# Engineering a Nanobody Interface on a YceI-like Domain

A binding site that is part grease and part charge poses two problems at once. Its nonpolar patches call for side chains that bury well, while its charged and polar groups need suitable partners. The target here, a lipid/polyisoprenoid-binding YceI-like domain-containing protein from Pseudomonadota, presents such a surface. The binder is a nanobody, numbered sequentially along its chain. Nothing here was measured in a laboratory: structures and outcomes alike are computed predictions.

Target sequence: MSPKLFLILATLTFLVSAQQQPSLGHLNKALLKNYSFVERSLDPTGLKIEESRGEILFNAAGFTVNISTPFKERYEVTQERVTILDIDLNQSRIINLEDVDSIFIKALLNGIDDQSPNYEVSLTQPNILTLRPIDNSSNIDFIFNKEILGAIRYKDNLQIEHSIELTEL

Starting nanobody, the first baseline: QVQLVESGGGLVQAGGSLRLSCAASGYTDLIGFMGWYRQAPGKERELVAGIPIDDGSTYYADSVKGRFTISRDNAKNTVYLQMNSLKPEDTAVYYCAALLKFFLALSYWGQGTQVTVSS

Predicted complex (target, then binder):
């Protein structure tokens, strides 16, 4: 194979891959934007649909979740802690981040790294990047509309499915 | 950290009874649900009985209704599972679980306690 033919083949492969799939770069850029959201899940008994609405604000230090319904709450997540403010009662609570046993929360906080020893990232559908934890906890699906992150779906440790629909602010 | 410590498992003959206990510590003011799950060999873990903290209602899997009773001692942050009329099919590792009131659902498991029902 001539050197010129090899270079042409290599560039074609790169362009095709970049144009046809959401990339980890798209996901990590999406996790630096602000969204309004609707989350839906069943309660642990499976008898009641739960819904919450609010906004997620990502930044370099971590992220903030402002819940507007059903109850007003604010969550501030940093490398050190989660601060929970119940706005209606003006009460706060702190959880040390080391006590948060959630690969999903830590991935949102730190970004998604394809070199991580804790999970694998793969394209499971043409528009879905899936994070698969090594510890056999449930997968996390990041669902794109073209190159825009539109939804996140995961099962929690109690096997309850959560669906988070995102709209960029 | 949230810690869940189970006790009360063991070996019992069919038709017998056992009482499981699960004591919670750490962030107990944030717990919104506690439940008992079980896992038999080669099977998936299943919710057997549960109690939402806020409303006091109880949930039971169909396979245990009328035989098992879940209850809670709020002062001790402890949940109990009274298991009566035990069957060999109830043989499993029983796990306590707690779900915190948290927007992304934080849950914690105990280490499990073995229940073996001989025929």
């Amino acid at each position: 194979m001539s050197p010129k033919l090899f270079l042409i083949l290599a560039t074609l492969t790169f362009l095709v891959s970049a144009q046809q799939q959401p990339s980890l770069g798209h996901l990590n850029k999406a996790l630096l934007k602000n969204y309004s959201f609707v989350e839906r899940s069943l309660d642990p008994t499976g008898l009641k649909i739960e819904e919450s609405r609010g906004e997620i604000l990502f930044n370099a230090a971590g992220f903030t979740v402002n819940i507007s319904t059903p109850f007003k709450e604010r969550y501030e997540v940093t490398q050190e802690r989660v601060t929970i403010l119940d706005i209606d009662l003006n009460q706060s609570r702190i959880i040390n981040l080391e006590d948060v046993d959630s690969i999903f929360i830590k991935a949102l906080l730190n970004g998604i790294d394809d070199q991580s020893p804790n999970y694998e990232v793969s394209l499971t559908q043409p528009n879905i990047l899936t994070l698969r934890p090594i510890d056999n906890s449930s997968n996390i699906d990041f669902i794109f509309n073209k190159e825009i992150l539109g939804a996140i779906r995961y099962k929690d440790n109690l096997q309850i499915e959560h669906s988070i629909e995102l709209t960029e602010l | 950290q949230v810690q869940l410590v189970e006790s009360g498992g063991g070996l019992v003959q069919a038709g017998g009874s056992l009482r499981l206990s699960c004591a919670a510590s750490g962030y107990t003011d944030l717990i919104g649900f506690m439940g008992w799950y079980r896992q038999a060999p080669g099977k998936e873990r299943e919710l057997v009985a549960g109690i939402p903290i806020d409303d006091g209602s109880t949930y039971y899997a169909d396979s245990v209704k009328g035989r098992f009773t879940i209850s809670r001692d709020n002062a001790k942050n402890t949940v109990y599972l009274q298991m009566n009329s035990l069957k060999p099919e109830d043989t499993a590792v029983y796990y306590c679980a707690a779900l915190l009131k948290f927007f992304l659902a934080l849950s914690y498991w105990g280490q499990g306690t073995q229940v073996t029902v001989s025929s």

In the starting model, the binder's third loop (CDR3) met a nonpolar area of the target that included Phe63, Tyr75, Ile84 and Ile105. Its first loop (CDR1) lay near the target's Arg93, Ile95 and Asp99. Each mutant below was compared with the baseline of its moment.

## 1. Leu30Ser

With Leu30Ser in place, the binder was predicted to underperform the baseline by a wide margin. In CDR1, Leu30 had rested against the target's Arg93 and Ile95. The model offered no reliable placement for the mutant, so the new contacts are unknown. A likely reason is that serine, small and polar, cannot replace leucine's nonpolar surface. The baseline stood.

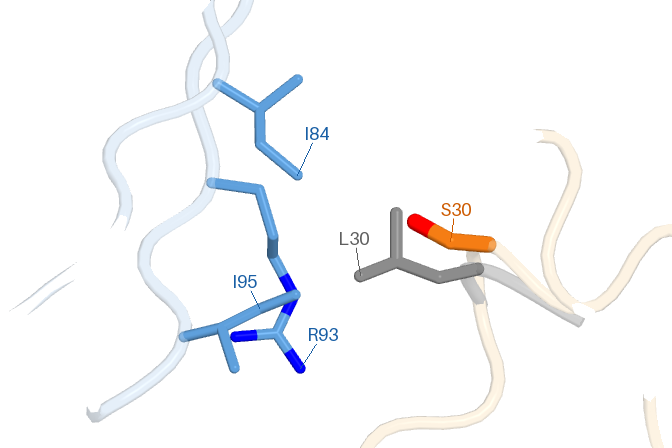
Leu30Ser, laid onto the earlier pose, near target residues Ile84, Arg93 and Ile95; old side chain gray, new one orange, target residues blue. Dashes in these pictures mark polar contacts in a single prediction; the text counts only contacts that most of the models share.

## 2. Phe102Met

Introduced into the baseline, Phe102Met produced a predicted gain in binding to the target. In CDR3, Phe102 had touched the target's Tyr75, Val82, Ile84, Ile95 and Ile105; Met102 kept only Tyr75, Ile84 and Ile95. Nearby, binder Leu47 gained Thr45, Phe103 exchanged Phe63 for Phe37, and Tyr37 lost Leu158. Methionine is still nonpolar, which suits this patch, but the shorter contact list does not explain the gain. This mutant became the baseline.

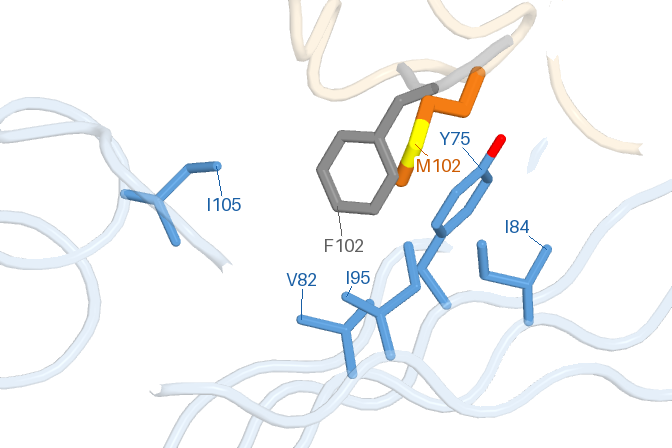
Phe102Met beside target residues Tyr75, Val82, Ile84, Ile95 and Ile105.

## 3. Asp29Glu

With Asp29Glu in place, the binder plausibly bound the target about as well as before, according to the prediction. Asp29, in CDR1, had formed a salt bridge with the target's Arg93. Glu29 still touched Arg93, though the salt bridge was no longer seen. Both side chains are acidic, and keeping a negative charge near the arginine may be why little changed. The baseline was retained.

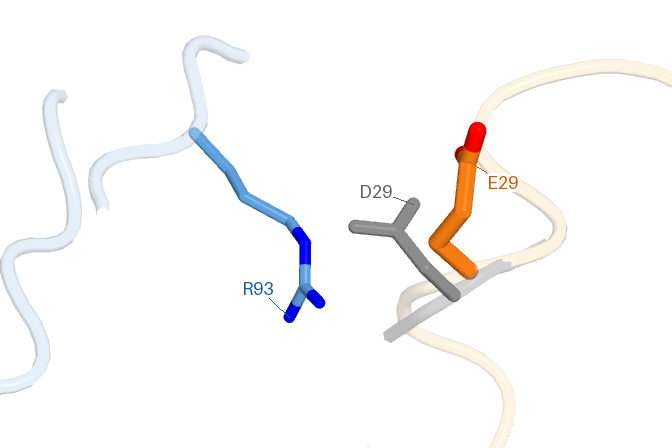
Asp29Glu beside target residue Arg93.

## 4. Tyr27His

With Tyr27His in place, the binder was predicted to underperform the baseline. Tyr27, in CDR1, had packed against the target's Ile95 and Asp99, and its side chain had hydrogen-bonded to Asp99 and to the backbone of Asn96. His27 kept only Ile95. Hydrogen bonds from binder Gln1 and Tyr108 to Asp99 also vanished. The loss of polar contacts probably outweighed what the smaller ring retained. The baseline was unchanged.

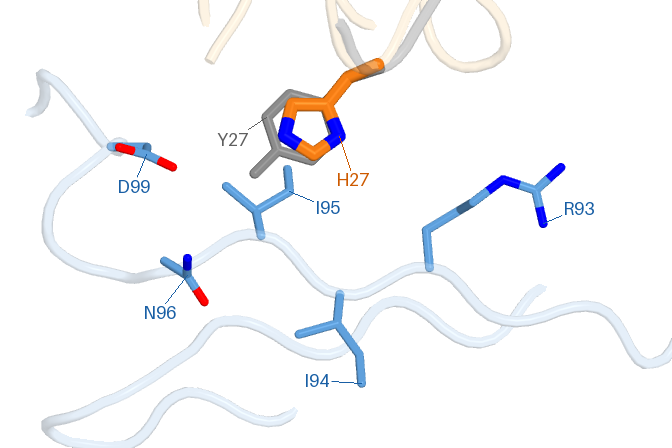
Tyr27His beside target residues Arg93, Ile94, Ile95, Asn96 and Asp99.

## 5. Asp29Pro, Leu30Ile and Phe103Tyr

Introduced together into the baseline, Asp29Pro, Leu30Ile and Phe103Tyr produced a large predicted loss in binding to the target. The first two sit in CDR1, where Asp29 had paired with Arg93 and Leu30 had covered Arg93 and Ile95. Phe103, in CDR3, had packed among the target's Phe37, Glu39, Val65, Ile67 and Tyr75, with a backbone hydrogen bond to Tyr75. No trustworthy pose emerged. Proline removes the acidic charge, which may have contributed, but the three effects cannot be separated. The baseline remained.

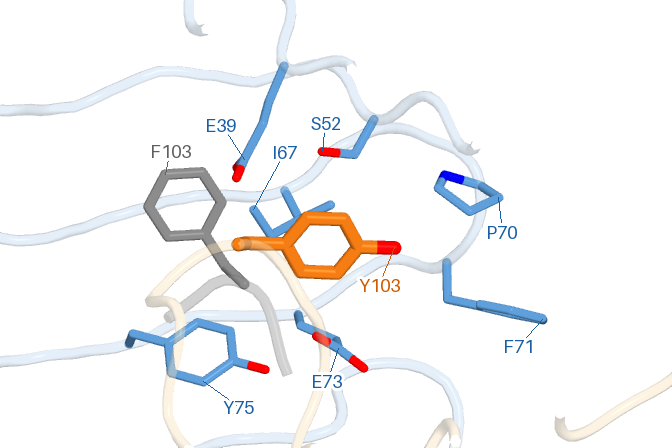
Phe103Tyr beside target residues Glu39, Ser52, Ile67, Pro70, Phe71, Glu73 and Tyr75.

## 6. Phe103Leu

With Phe103Leu in place, the binder plausibly bound the target worse, by prediction. Leu103 still met Val65, Ile67 and Tyr75 on the target, but contacts with Phe37 and Glu39 disappeared, as did the backbone hydrogen bond to Tyr75. Leucine is nonpolar but smaller than phenylalanine, and probably filled this region less completely. The replacement was not carried forward.

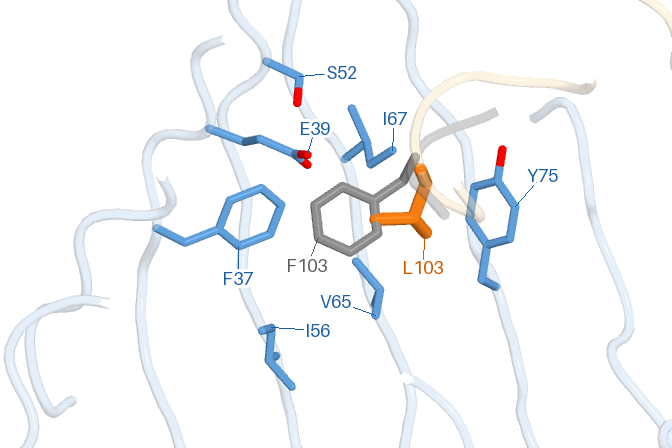
Phe103Leu beside target residues Phe37, Glu39, Ser52, Ile56, Val65, Ile67 and Tyr75.

## 7. Asp29Gly, Leu30Met and Leu104Phe

With Asp29Gly, Leu30Met and Leu104Phe in place, the binder was predicted to underperform the baseline heavily. The CDR1 pair had served the target's Arg93 and Ile95; Leu104, in CDR3, had packed against Ile105. The model could not settle the mutant's pose. Glycine gives up the charge opposite Arg93, a plausible cost, yet no single replacement can be blamed. The baseline held.

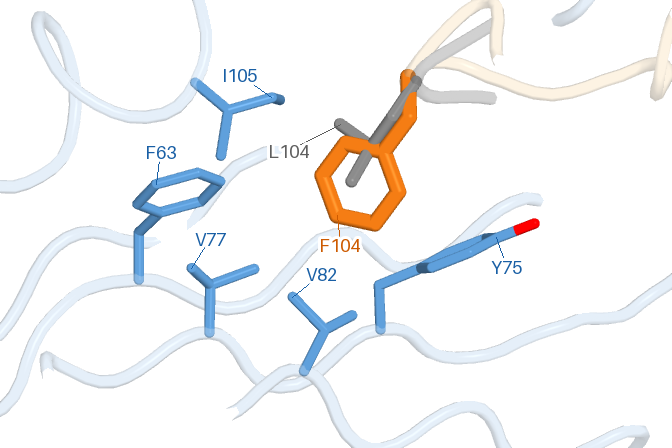
Leu104Phe beside target residues Phe63, Tyr75, Val77, Val82 and Ile105.

## 8. Tyr27Phe

Introduced into the baseline, Tyr27Phe produced a predicted loss in binding to the target. Phe27 packed against the target's Arg93 and Ile95, but both side-chain hydrogen bonds, to Asp99 and to the backbone of Asn96, were gone. Binder Gln1 also released Asp99, and Leu30 released Ile95. Since the two side chains differ only by a hydroxyl, its loss is the likely cause. The baseline was kept.

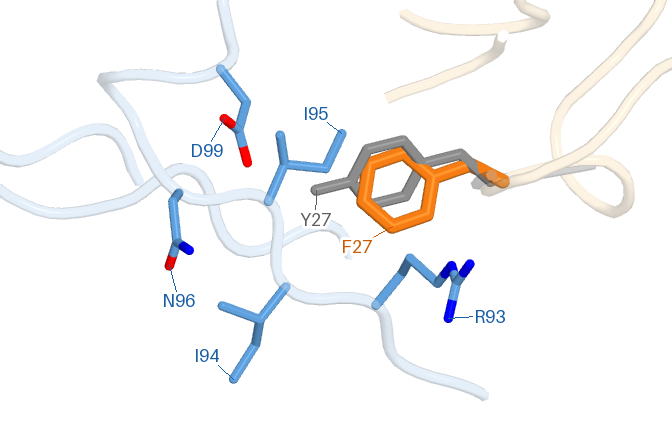
Tyr27Phe beside target residues Arg93, Ile94, Ile95, Asn96 and Asp99.

## 9. Tyr27Val

With Tyr27Val in place, the binder plausibly bound the target much worse, by prediction. Val27 reached only the target's Arg93, and binder Leu30 and Met102 both lost Ile95. Valine lacks the hydroxyl and the aromatic ring alike, which may explain a larger drop than phenylalanine caused. The baseline did not change.

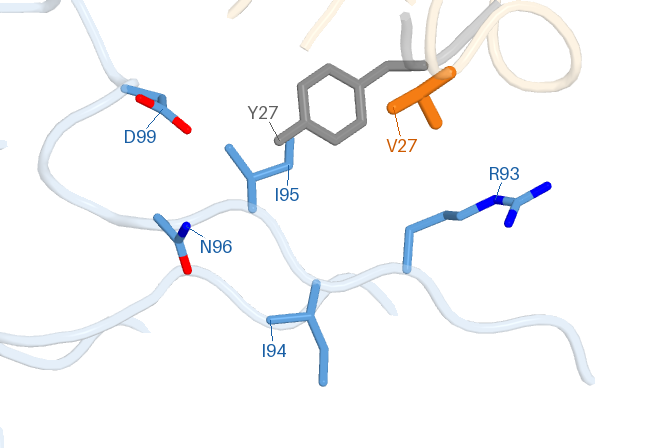
Tyr27Val beside target residues Arg93, Ile94, Ile95, Asn96 and Asp99.

## 10. Tyr59Ser, Met102Asp and Leu106Tyr

With Tyr59Ser, Met102Asp and Leu106Tyr in place, the binder was predicted to fall far below the baseline. Tyr59, in CDR2, had covered the target's Thr45 and Leu47. In CDR3, Met102 had met Tyr75, Ile84 and Ile95, and Leu106 had met Val100 and Ile105. The new arrangement could not be placed reliably. A charged aspartate suits a nonpolar patch poorly, though its share of the loss is unknown. The baseline stayed.

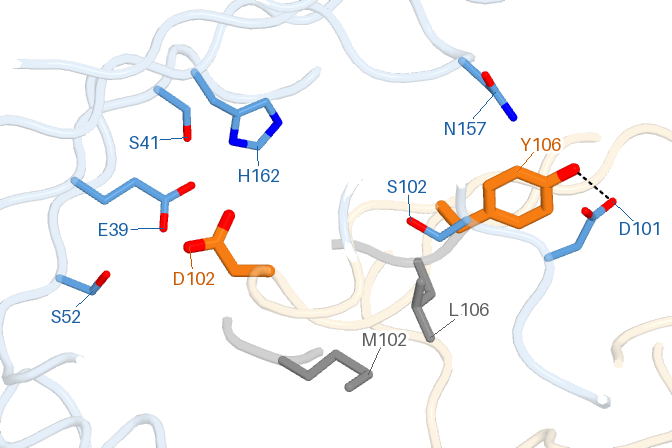
Met102Asp and Leu106Tyr beside target residues Glu39, Ser41, Ser52, Asp101, Ser102, Asn157 and His162.

## 11. Phe33Tyr, Asp55Ser and Ser107Asp

Introduced together into the baseline, Phe33Tyr, Asp55Ser and Ser107Asp produced a large predicted loss in binding to the target. In CDR1, residue 33 moved from the target's Pro44 to Leu158. In CDR3, residue 107 exchanged Leu158 for packing and a hydrogen bond with Asn157. Residue 55, in CDR2, had no steady target contact before or after. Asp29 lost Arg93, and Leu47 and Tyr59 lost contacts too. These modest shifts do not account for so large a drop. The baseline stood.

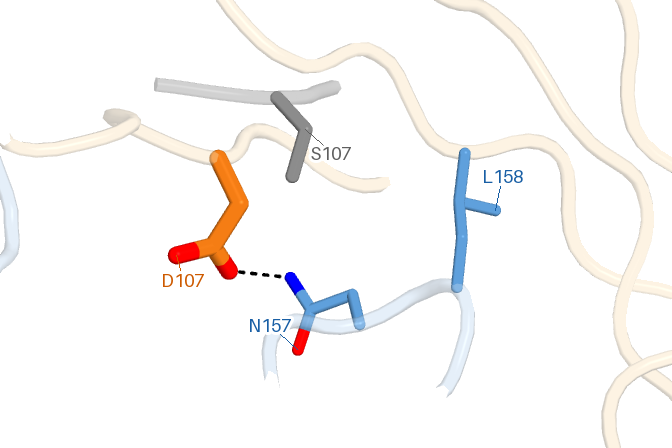
Ser107Asp beside target residues Asn157 and Leu158.

## 12. Tyr59Lys

With Tyr59Lys in place, the binder plausibly bound the target worse, by prediction. Where Tyr59 had packed against the target's Thr45 and Leu47, Lys59 made only glancing contact with Pro44 and Leu158. Binder Asp29 also lost Arg93. Lysine's charged, nonaromatic side chain was probably a weaker match for this edge. The replacement was set aside.

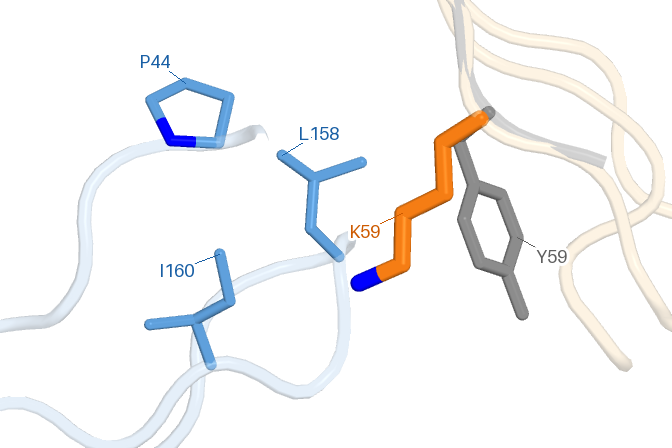
Tyr59Lys, with the old binder laid onto the new pose, beside target residues Pro44, Leu158 and Ile160.

## 13. Tyr27Phe, Leu99Phe and Ala105Ile

With Tyr27Phe, Leu99Phe and Ala105Ile in place, the binder was predicted to underperform the baseline severely. Leu99 and Ala105 lie in CDR3, where the first had packed against the target's Pro44 and Leu158 and the second had lightly touched Asp156 and His162. No dependable pose resulted. Tyr27Phe alone had cost less, so the added bulk at the other positions may have hurt, singly or in combination. The baseline remained.

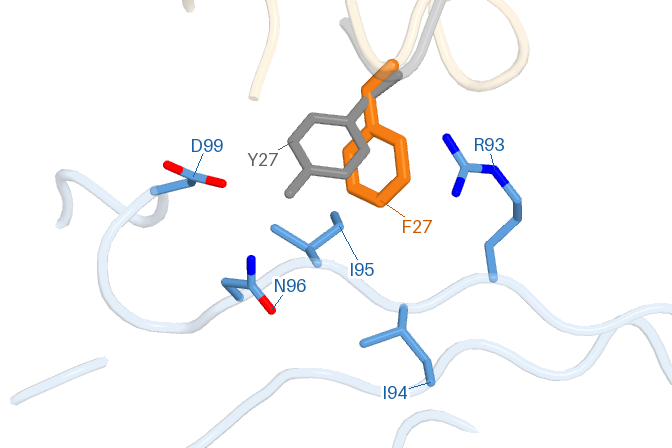
Tyr27Phe, laid onto the earlier pose, beside target residues Arg93, Ile94, Ile95, Asn96 and Asp99.

## 14. Tyr27Asn

Introduced into the baseline, Tyr27Asn produced a large predicted loss in binding to the target. The model gave no firm placement, so the fate of Tyr27's contacts with Ile95, Asn96 and Asp99 is unclear. Asparagine is polar but has no aromatic ring, and polarity alone was apparently not enough. The baseline was untouched.

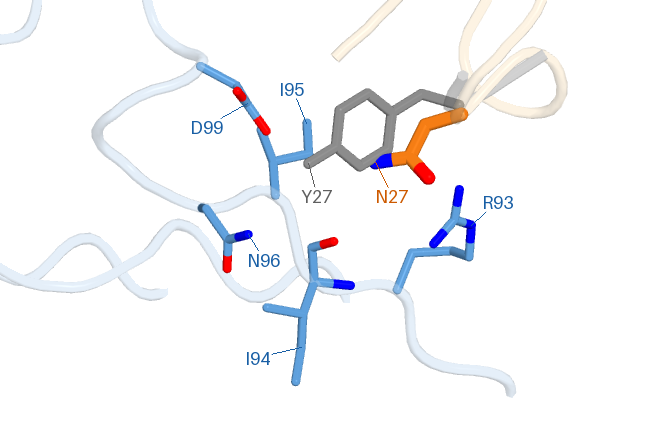
Tyr27Asn, laid onto the earlier pose, beside target residues Arg93, Ile94, Ile95, Asn96 and Asp99.

## 15. Phe33Tyr

With Phe33Tyr in place, the binder plausibly bound the target better, by prediction. The pose shifted: residue 33 left the target's Pro44 for Ile49, Leu158 and Ile160. Tyr27 gave up its hydrogen bonds to Asp99 and the Asn96 backbone but gained one to the backbone of Ile94, while Tyr37 gained packing and a hydrogen bond at Leu158. The broader nonpolar contact at residue 33 may have helped. This mutant became the baseline.

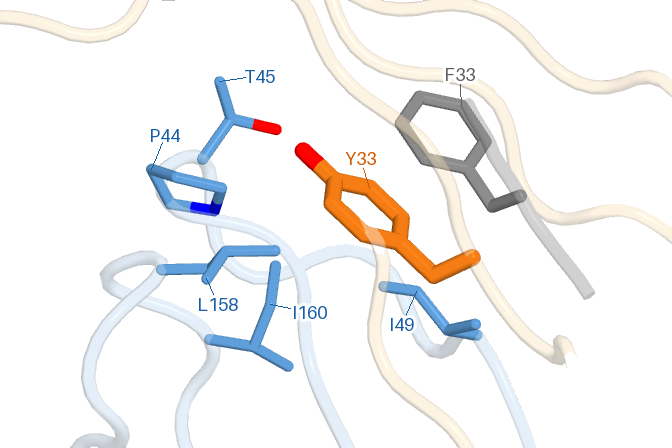
Phe33Tyr beside target residues Pro44, Thr45, Ile49, Leu158 and Ile160.

## 16. Lys101Ala, Leu106Ile and Ser107Asp

With Lys101Ala, Leu106Ile and Ser107Asp in place, the binder was predicted to outperform the baseline. All three lie in CDR3. Lys101 had formed a salt bridge with the target's Glu73; Ala101 kept only Tyr75. Ile106 stayed on Val100, as leucine had. Asp107 kept a hydrogen bond to Asn157 and added packing there and on Leu158. Binder Leu104 gained Phe63 and Val77 but lost Ile84. The added nonpolar contact may have offset the lost salt bridge, but the gain belongs to the set. This mutant was carried forward.

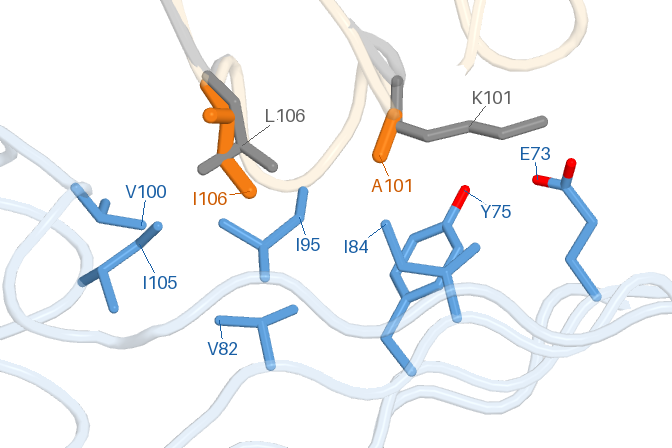
Leu106Ile and Lys101Ala beside target residues Glu73, Tyr75, Val82, Ile84, Ile95, Val100 and Ile105.

## The final design

The last mutant was the best overall, predicted to bind far better than the starting nanobody, with a confidently modelled interface. It combines Phe33Tyr, Lys101Ala, Phe102Met, Leu106Ile and Ser107Asp.

Final sequence: QVQLVESGGGLVQAGGSLRLSCAASGYTDLIGYMGWYRQAPGKERELVAGIPIDDGSTYYADSVKGRFTISRDNAKNTVYLQMNSLKPEDTAVYYCAALLAMFLAIDYWGQGTQVTVSS

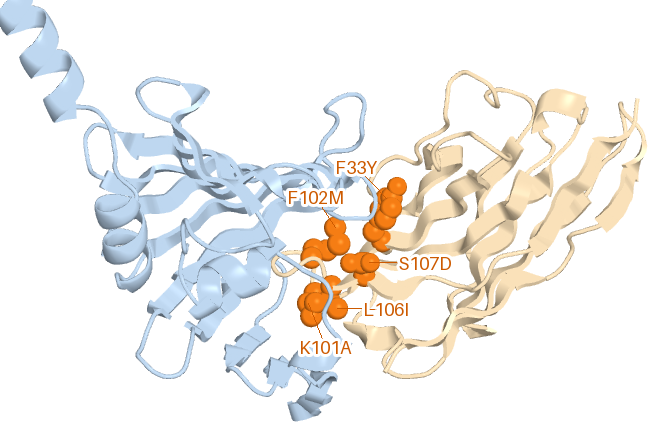
The whole final complex, with the target pale blue, the binder pale orange, and side chains that differ from the start as orange spheres.

## What this target wants from a binder

The predictions favor tyrosine at position 27: phenylalanine and histidine were worse, valine and asparagine far worse. Both ring and hydroxyl seem to matter, although the hydrogen-bonding partner changed when the pose shifted. Leucine at 30 is favored over serine; isoleucine and methionine were tried only in failed combinations. An acid at 29 suits Arg93, with aspartate and glutamate about equal.

Tyrosine is favored at 33, and at 59 over lysine. In CDR3, position 103 favors phenylalanine over leucine, and 102 favors methionine over phenylalanine, though in the final model Met102 touches only Glu50. Alanine at 101, isoleucine at 106 and aspartate at 107 are supported only as a set, and Ser107Asp had also appeared in a losing combination.

The predictions advise against small or polar replacements at 27 and 30. Charge at 102, and extra bulk at 99, 104 or 105, deserve caution rather than a firm ban, since each was tested only alongside other replacements.